The target was an AhpD family alkylhydroperoxidase-like protein from Thermodesulfobacteriota.

Target sequence: MAEKQIEIHKQIGENWGTYMKLMPEVGDLYDQFHGEVYKDGTVKAKEKRLMAIVGALVSGCRACMLYQTKEALNLGATVDEILETCAVAISLGGTMAAGEATHIMGFLKELGKID

Starting minibinder: GVSKEELERNAIAMADMASTQGEPYAERIRELLREGSPEARALARRIKERALREVNANLNEAEEMARKFGLDSPEVREAIERARRMRRELEALR

Predicted starting complex, target first:
Amino acid sequence: MAEKQIEIHKQIGENWGTYMKLMPEVGDLYDQFHGEVYKDGTVKAKEKRLMAIVGALVSGCRACMLYQTKEALNLGATVDEILETCAVAISLGGTMAAGEATHIMGFLKELGKID
Amino acid sequence: GVSKEELERNAIAMADMASTQGEPYAERIRELLREGSPEARALARRIKERALREVNANLNEAEEMARKFGLDSPEVREAIERARRMRRELEALR
């Protein structure tokens, strides 16, 4: 199966852009809320993105896990930090979270971060 | 790992995300600037900052992949240049 995580991530971003164009006021509010939640605070922005990866894996949100992984990388998260984050998610979500984490592995391979 | 040819396609996808993701932001910013109220202008500035952060993140990833793995096909260069044009377009909105 030639499922590519980069292509899924790209398609989701494009389709979210379409939604925001059709619903600009909802999009504006969502962006402002998102920005407020993930800014540096007592918990730093990078660590907030790692927390979000756990939530995405336990909930099975593919869009969330790819987006939040890319955001963590953008903030300087290392591969080791992402791998440890996946382990935390697996401790809480068991085999389901482990299966979801394989999508992050594929994404990291596709970006050339591992292997 | 993945092949160099696949890395080229992946770098193109990253650069294309920067280009295609930036366009709806640019259009929304133009709409708000046309409205012209202080509130619309303030929102346009915040959207521009977020849009540039996302475009830069995707463009920087594509450029890093290209540098790290020697990805220099015409298709990779063209995709990166399109993303750079989108960045310049967003930067010019005020």
């Amino acid at each position: 199966m030639a499922e590519k995580q980069i292509e899924i991530h790209k398609q989701i971003g494009e389709n979210w852009g379409t939604y925001m164009k059709l619903m600009p006021e909802v999009g504006d509010l969502y962006d402002q809320f998102h920005g407020e939640v993930y800014k540096d605070g007592t918990v730093k922005a990078k660590e907030k993105r790692l927390m979000a990866i756990v939530g995405a894996l336990v909930s099975g949100c593919r869009a969330c896990m790819l987006y939040q992984t890319k955001e963590a990388l953008n903030l300087g998260a290392t591969v080791d930090e992402i791998l440890e984050t996946c382990a935390v998610a697996i401790s809480l979500g068991g085999t389901m979270a482990a299966g979801e984490a394989t999508h992050i592995m594929g994404f990291l391979k596709e970006l050339g971060k591992i292997d | 790992g993945v092949s160099k040819e696949e890395l080229e396609r992946n770098a193109i996808a990253m650069a294309d995300m920067a280009s295609t993701q930036g366009e709806p932001y640019a259009e929304r910013i133009r709409e708000l600037l046309r409205e012209g109220s202080p509130e619309a202008r303030a929102l346009a500035r915040r959207i521009k900052e977020r849009a540039l952060r996302e475009v830069n993140a995707n463009l920087n990833e594509a450029e890093e992949m290209a540098r790290k793995f020697g990805l220099d096909s015409p298709e990779v260069r063209e995709a990166i240049e399109r993303a750079r044009r989108m960045r310049r377009e967003l930067e010019a909105l005020r």

All structures and effects described here were computed rather than measured, with each design judged at its predicted binding interface.

## Design 1

R9E changed an arginine in binder helix 1 that lay near the like-charged target K4. In helix 2, R50K replaced an arginine paired with target D31, and A57S an alanine resting on target N74. The trio was predicted to improve binding and became the template.

E9 formed a salt bridge with target K4, K50 kept the one to D31, and S57 hydrogen-bonded to K70 and N74. Relieved repulsion and a better polar fit probably both helped.

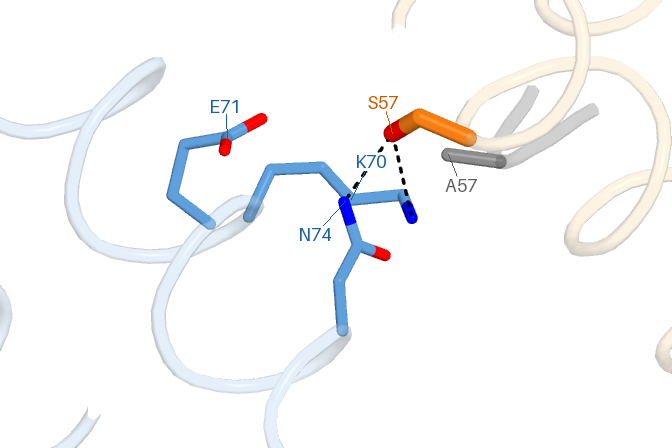
A57S beside target K70, E71 and N74, with the old side chain gray, the new one orange and target residues blue. Only one of the repeated predictions is pictured each time, with dashes for its possible hydrogen bonds; a bond that most other predictions lack is treated as absent in the text.

## Design 2

A13G removed a helix 1 methyl group that grazed target I6, E7 and K10, while L43I altered a helix 2 leucine lying on target D28. The modelled interaction got weaker.

I43 reached target Q32 as well as D28, but G13 only brushed K10. Glycine may have cost both surface contact and helix stability.

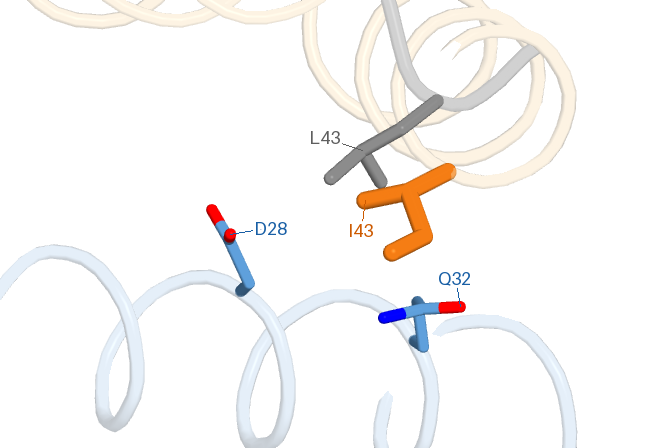
L43I with target D28 and Q32.

## Design 3

E6H and D16Y replaced helix 1 residues that skimmed target K4 and K10, respectively, and N58E a helix 2 residue with no steady partner. This was a far poorer predicted binder.

Y16 lay against target K10 and E58 paired with K70, but H6 found no partner. Binder S57 and E61 lost some contacts with target K70, so E58 may have competed for an already well-served lysine.

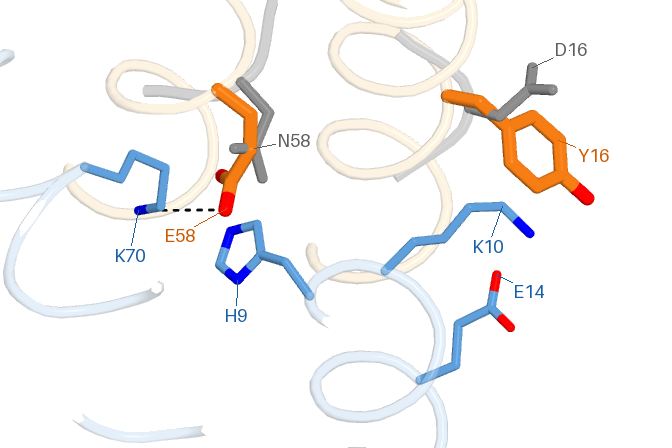
N58E and D16Y with target H9, K10, E14 and K70.

## Design 4

Binder R28, in helix 1, lay on target P24 and paired with target D28, while binder K50 paired with D31. With R28H and K50Y, predicted binding was essentially unchanged, and the template stayed.

H28 hydrogen-bonded to target D28, and Y50 spread over D31, H34 and G35. These contacts apparently offset the lost salt bridges.

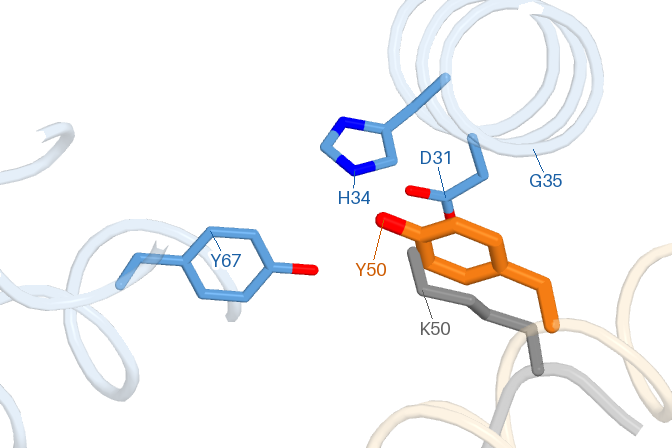
K50Y with target D31, H34, G35 and Y67.

## Design 5

I47T changed a helix 2 residue at the edge of target D28. K50R and S57A restored the starting residues in place of a lysine paired with target D31 and a serine bonded to K70 and N74. The combination was computed to be unfavorable.

T47 hardly reached the target, and R50 kept its salt bridge but sat near binder R49. Losing the serine hydroxyl, along with the bridge from binder E61 to target K70, could explain the decline.

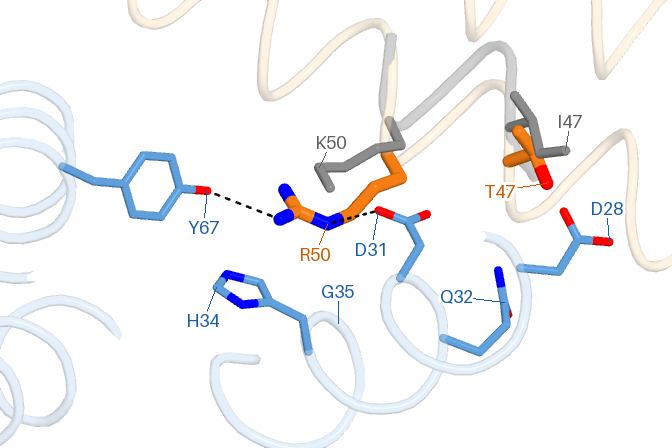
K50R and I47T with target D28, D31, Q32, H34, G35 and Y67.

## Design 6

Binder N10, in helix 1, lay against target I6 and E110 and hydrogen-bonded to K4 and the E110 backbone, whereas binder N58 had no steady contact. N10D with N58V was predicted to diminish binding sharply.

V58 merely grazed target K70. D10 gained a salt bridge to K4 but lost the backbone bond, probably because aspartate lacks the amide's hydrogen-bond donor.

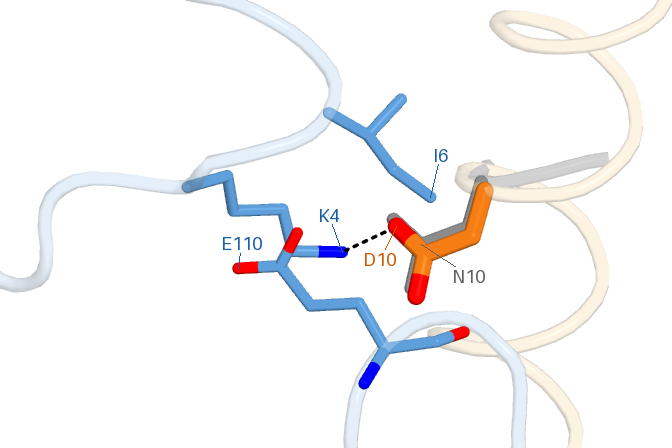
N10D with target K4, I6 and E110.

## Design 7

In helix 1, M14P replaced a methionine touching target I6 and L111, and P24V a proline on target G17. M65I changed a helix 2 residue on target L111. The result was a poorer predicted binder.

V24 and I65 kept their partners, but P14 no longer reached target L111. A proline within the helix may also have strained the backbone.

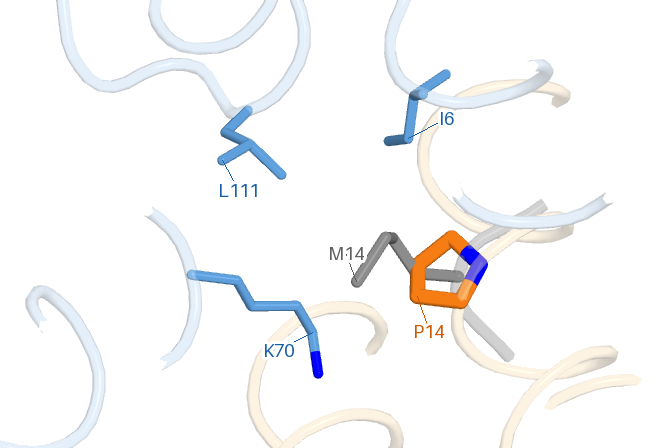
M14P with target I6, K70 and L111.

## Design 8

M14W, P24S and L43K replaced the binder residues resting on target I6 and L111, on G17, and on D28, respectively. They were predicted to impair binding.

W14 touched target I6, H9, K70, F107 and L111, and K43 paired with E25. However, S24 left target G17, and binder Y25 and R28 lost their hold on target M20, P24 and D28. Loosening that patch seemingly outweighed the gains.

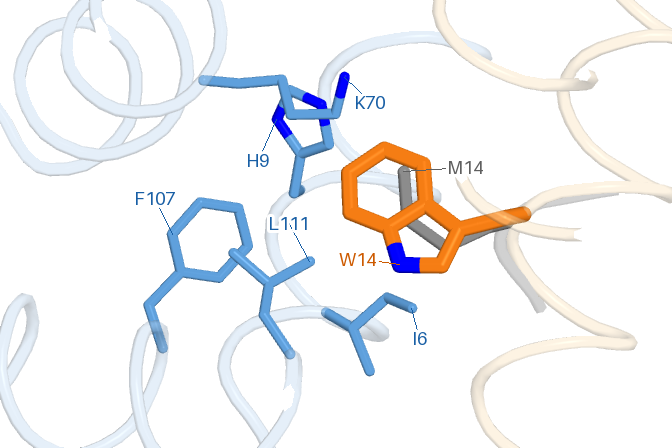
M14W with target I6, H9, K70, F107 and L111.

## Design 9

V2P altered the binder's N-terminal loop, which brushed target K109. A13V and D16E changed helix 1 residues in light contact with target K10, and for A13 also I6 and E7. The modelled interaction got stronger, making this the template.

P2 settled on target K109 and V13 on I6, E7 and K10, while E16 remained peripheral. Small nonpolar side chains probably filled space that had been loosely occupied.

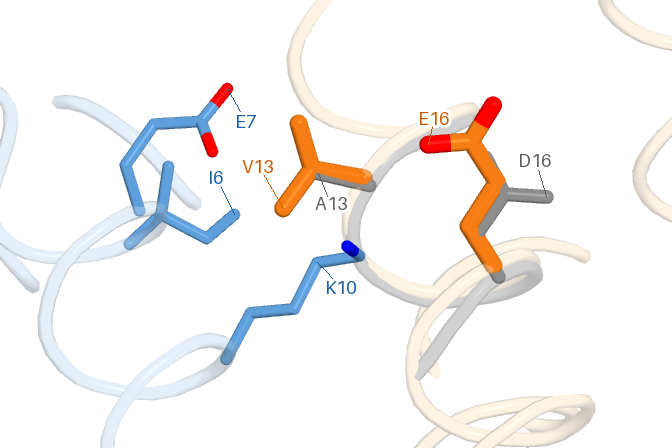
A13V and D16E with target I6, E7 and K10.

## Design 10

Y25N removed a helix 1 ring that skimmed target M20 and D31, and F69S a helix 2 ring lying on target G112. Together they were predicted to diminish binding.

Neither new residue held a steady contact. Short polar side chains presumably could not cover the same surface, particularly over a glycine's exposed backbone.

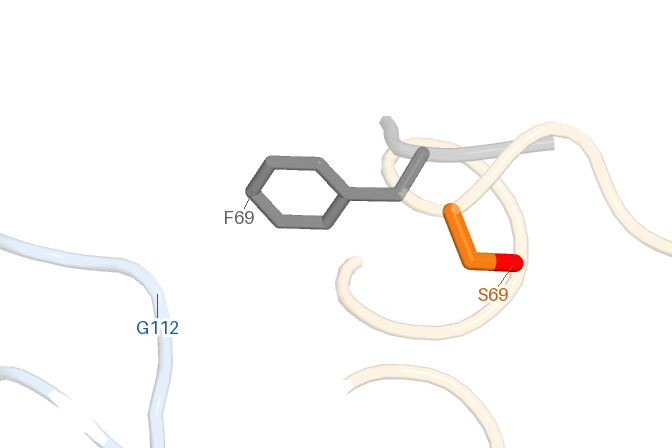
F69S with target G112.

## Design 11

N10I replaced the asparagine bonded to target K4 and the E110 backbone, and M65F the methionine on target L111. The pair was computed to be strongly unfavorable.

F65 still met target L111. I10 touched K4 and E110 without hydrogen bonds, and binder E9 lost its bridge to K4. As in design 6, the missing amide was the likeliest cause.

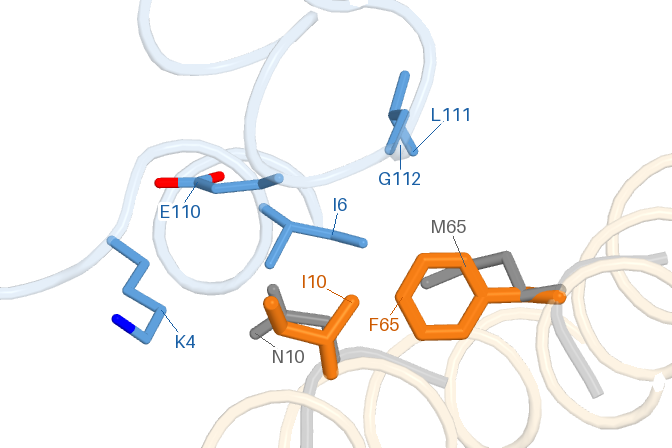
N10I and M65F with target K4, I6, E110, L111 and G112.

## Design 12

E16D shortened a residue grazing target K10. In helix 2, R46N replaced an arginine bonded to target Q32, and E54I a glutamate bonded to target Y67, though close to the like-charged E71. Predicted binding got weaker.

D16 stayed marginal, and both N46 and I54 fell out of contact. The lost hydrogen bonds probably mattered more than any relieved repulsion.

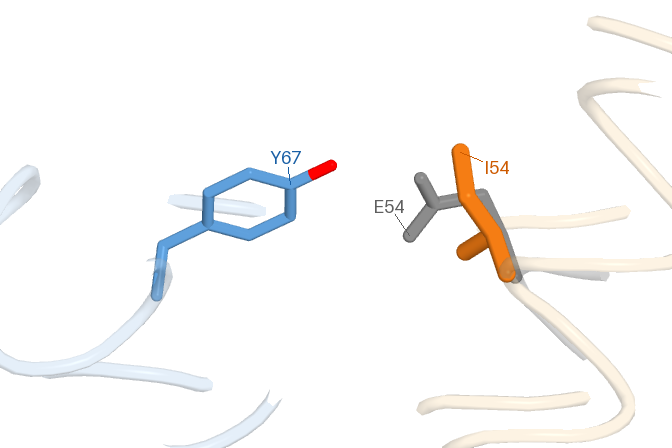
E54I with target Y67.

## Design 13

K50G, S57I and E64L all fell in helix 2, where K50 paired with target D31, S57 bonded to K70 and N74, and E64 had no steady partner. This design was a poorer predicted binder.

G50 touched nothing, and L64 only brushed target K113. I57 lay on K70 and N74 without hydrogen-bonding, likely a poor trade on so polar a surface.

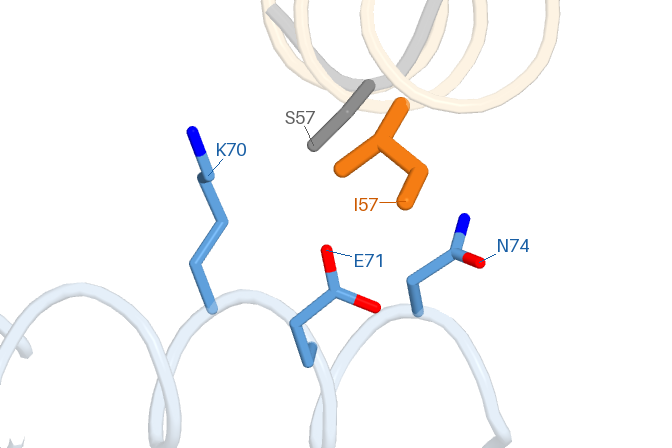
S57I with target K70, E71 and N74.

## Design 14

I47V trimmed a helix 2 residue that grazed target D28, and R53H replaced one without a steady contact. The pair was predicted to boost binding and was carried forward as the template.

V47 remained marginal, but H53 lay against target E71 and hydrogen-bonded to it. Binder K50 also traded its D31 salt bridge for a bond to target Y67. The compact histidine seemed the likelier contributor, although it was not tested alone.

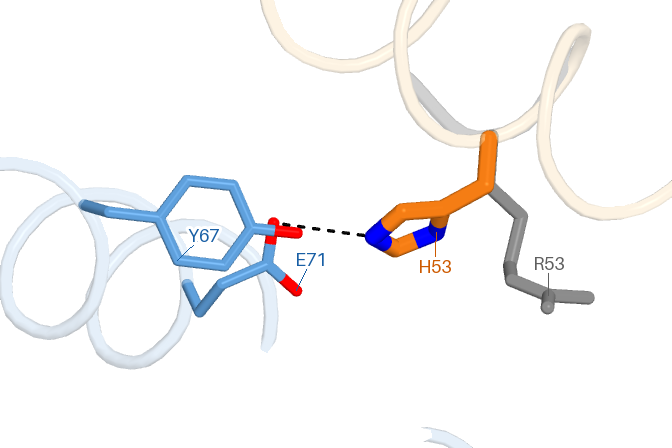
R53H with target Y67 and E71.

## Design 15

Along helix 2, S57 bonded to target K70 and N74, E61 lay on L111 and bridged K70 and K113, and F69 covered G112. With S57D, E61D and F69W, the modelled interaction got much weaker.

D57 brought negative charge near target E71, D61 no longer reached L111 or K113, and W69 scarcely met G112. Repulsion and lost reach plausibly added up.

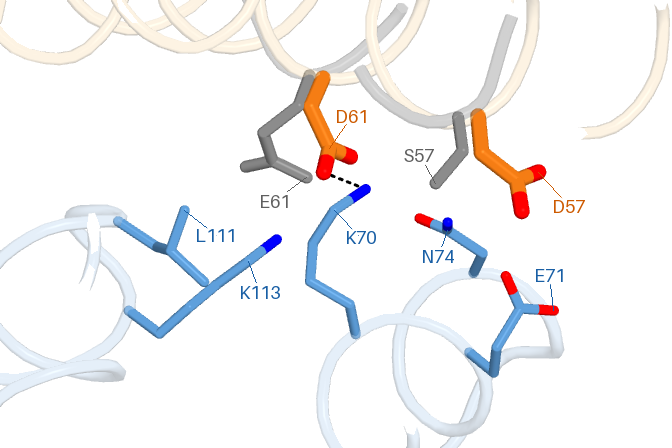
S57D and E61D with target K70, E71, N74, L111 and K113.

## Design 16

V13K, M14I and E16K changed helix 1, where V13 lay on target I6, E7 and K10, M14 on I6 and L111, and E16 just reached K10. They were predicted to impair binding severely.

I14 kept both partners, K16 had none, and K13 paired with target E7 but approached K4. Binder T20 also lost target E14. Added positive charge probably suited this lysine-bearing stretch badly.

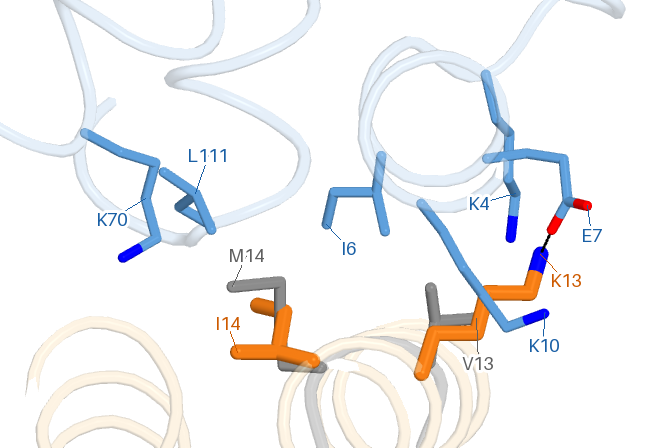
V13K and M14I with target K4, I6, E7, K10, K70 and L111.

## Design 17

M14L replaced the methionine spanning target I6 and L111, Y25H the tyrosine on target M20, and K68Y a helix 2 lysine grazing target G112. The outcome was a much poorer predicted binder.

L14 missed target L111, H25 only skimmed M20 and D31, and Y68 made no steady contact. Binder T20 again lost target E14, suggesting that helix 1 sat less snugly.

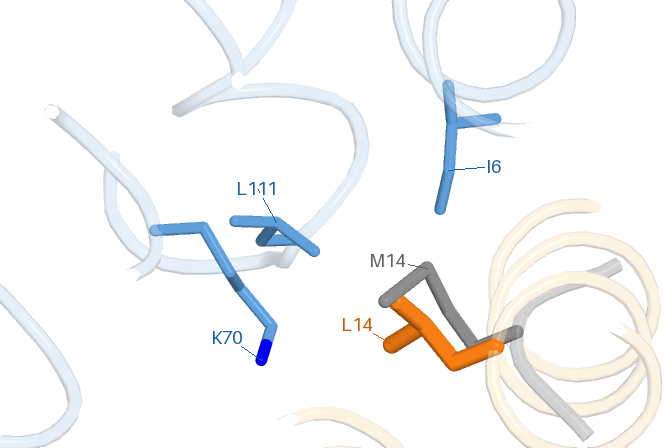
M14L with target I6, K70 and L111.

## Design 18

Q21T changed a helix 1 residue brushing target G13, R28Y the arginine on target P24 and D28, and E54F the glutamate bonded to target Y67. The set was computed to be unfavorable.

T21 stayed peripheral. Y28 and F54 still lay on target P24 and Y67, but without the polar bonds to D28 and Y67, which ring contact apparently could not replace.

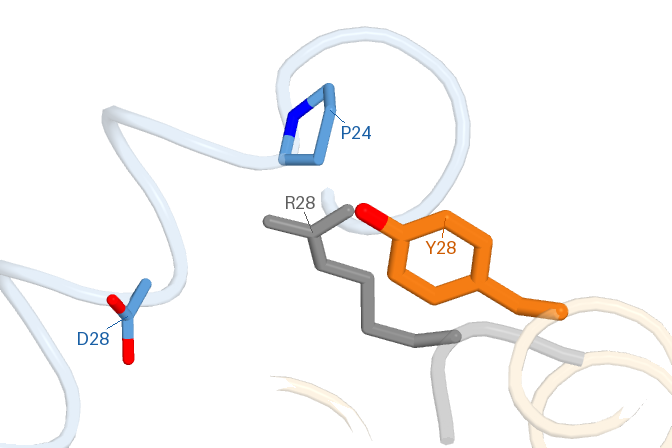
R28Y with target P24 and D28.

## Design 19

K50G removed the side chain touching target D31 and Y67, E64I a glutamate now paired with target K113, and K68V a lysine near target G112. These mutations were predicted to diminish binding.

G50 and V68 had no steady partners, I64 hardly reached target K113, and binder E61 let go of K70. Helix 2 probably lost too many polar anchors.

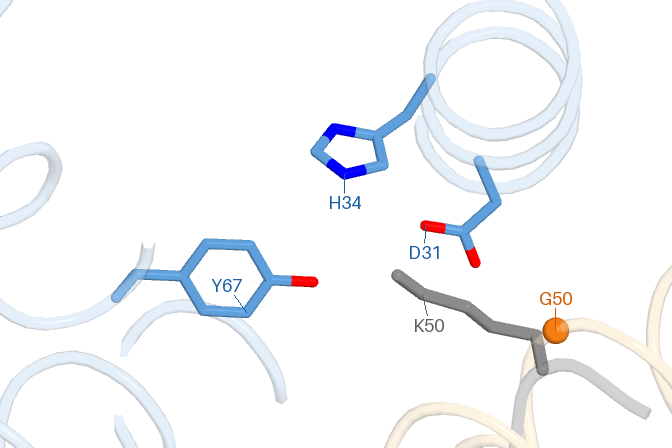
K50G with target D31, H34 and Y67.

## What the predictions favored

Design 14 was the best overall and a far better predicted binder than the start, with a confidently modelled interface. It carried V2P, R9E, A13V, D16E, I47V, R50K, R53H and A57S.

Final sequence: GPSKEELEENAIVMAEMASTQGEPYAERIRELLREGSPEARALARRVKEKALHEVNSNLNEAEEMARKFGLDSPEVREAIERARRMRRELEALR

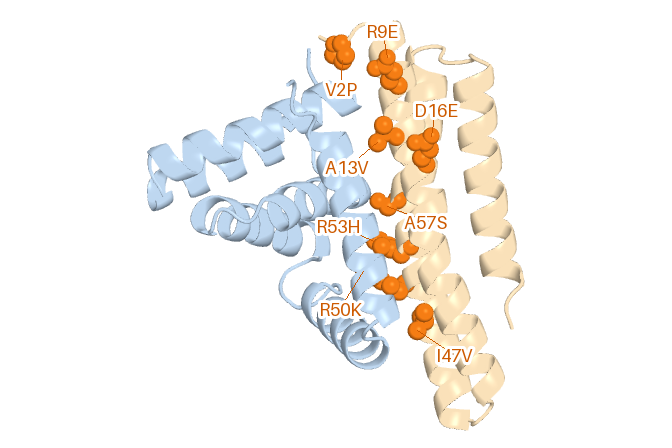
The final complex, with the target pale blue, the binder pale orange and side chains that differ from the start as orange spheres.

Because mutations came in groups, preferences at single positions remained inferences. On binder helix 1, the predictions favored an acid at 9 for target K4, an amide at 10 for K4 and the E110 backbone, and valine at 13 against I6, E7 and K10. They also favored keeping methionine at 14 between target I6 and L111, threonine at 20 for E14, tyrosine at 25 on M20, and a hydrogen-bond donor at 28 for D28.

On helix 2, they favored a substantial side chain at 50 against target D31, histidine at 53 for E71, glutamate at 54 for Y67, and serine at 57 for K70 and N74. Glutamate at 61 had the length to bridge target K70 and K113, while methionine at 65 and phenylalanine at 69 covered L111 and G112.

The predictions went against designs that put glycine or proline at helical contact sites, placed positive charge near target K4, added an acid at binder 57 or 58, or exchanged hydrogen-bonding side chains for purely nonpolar ones.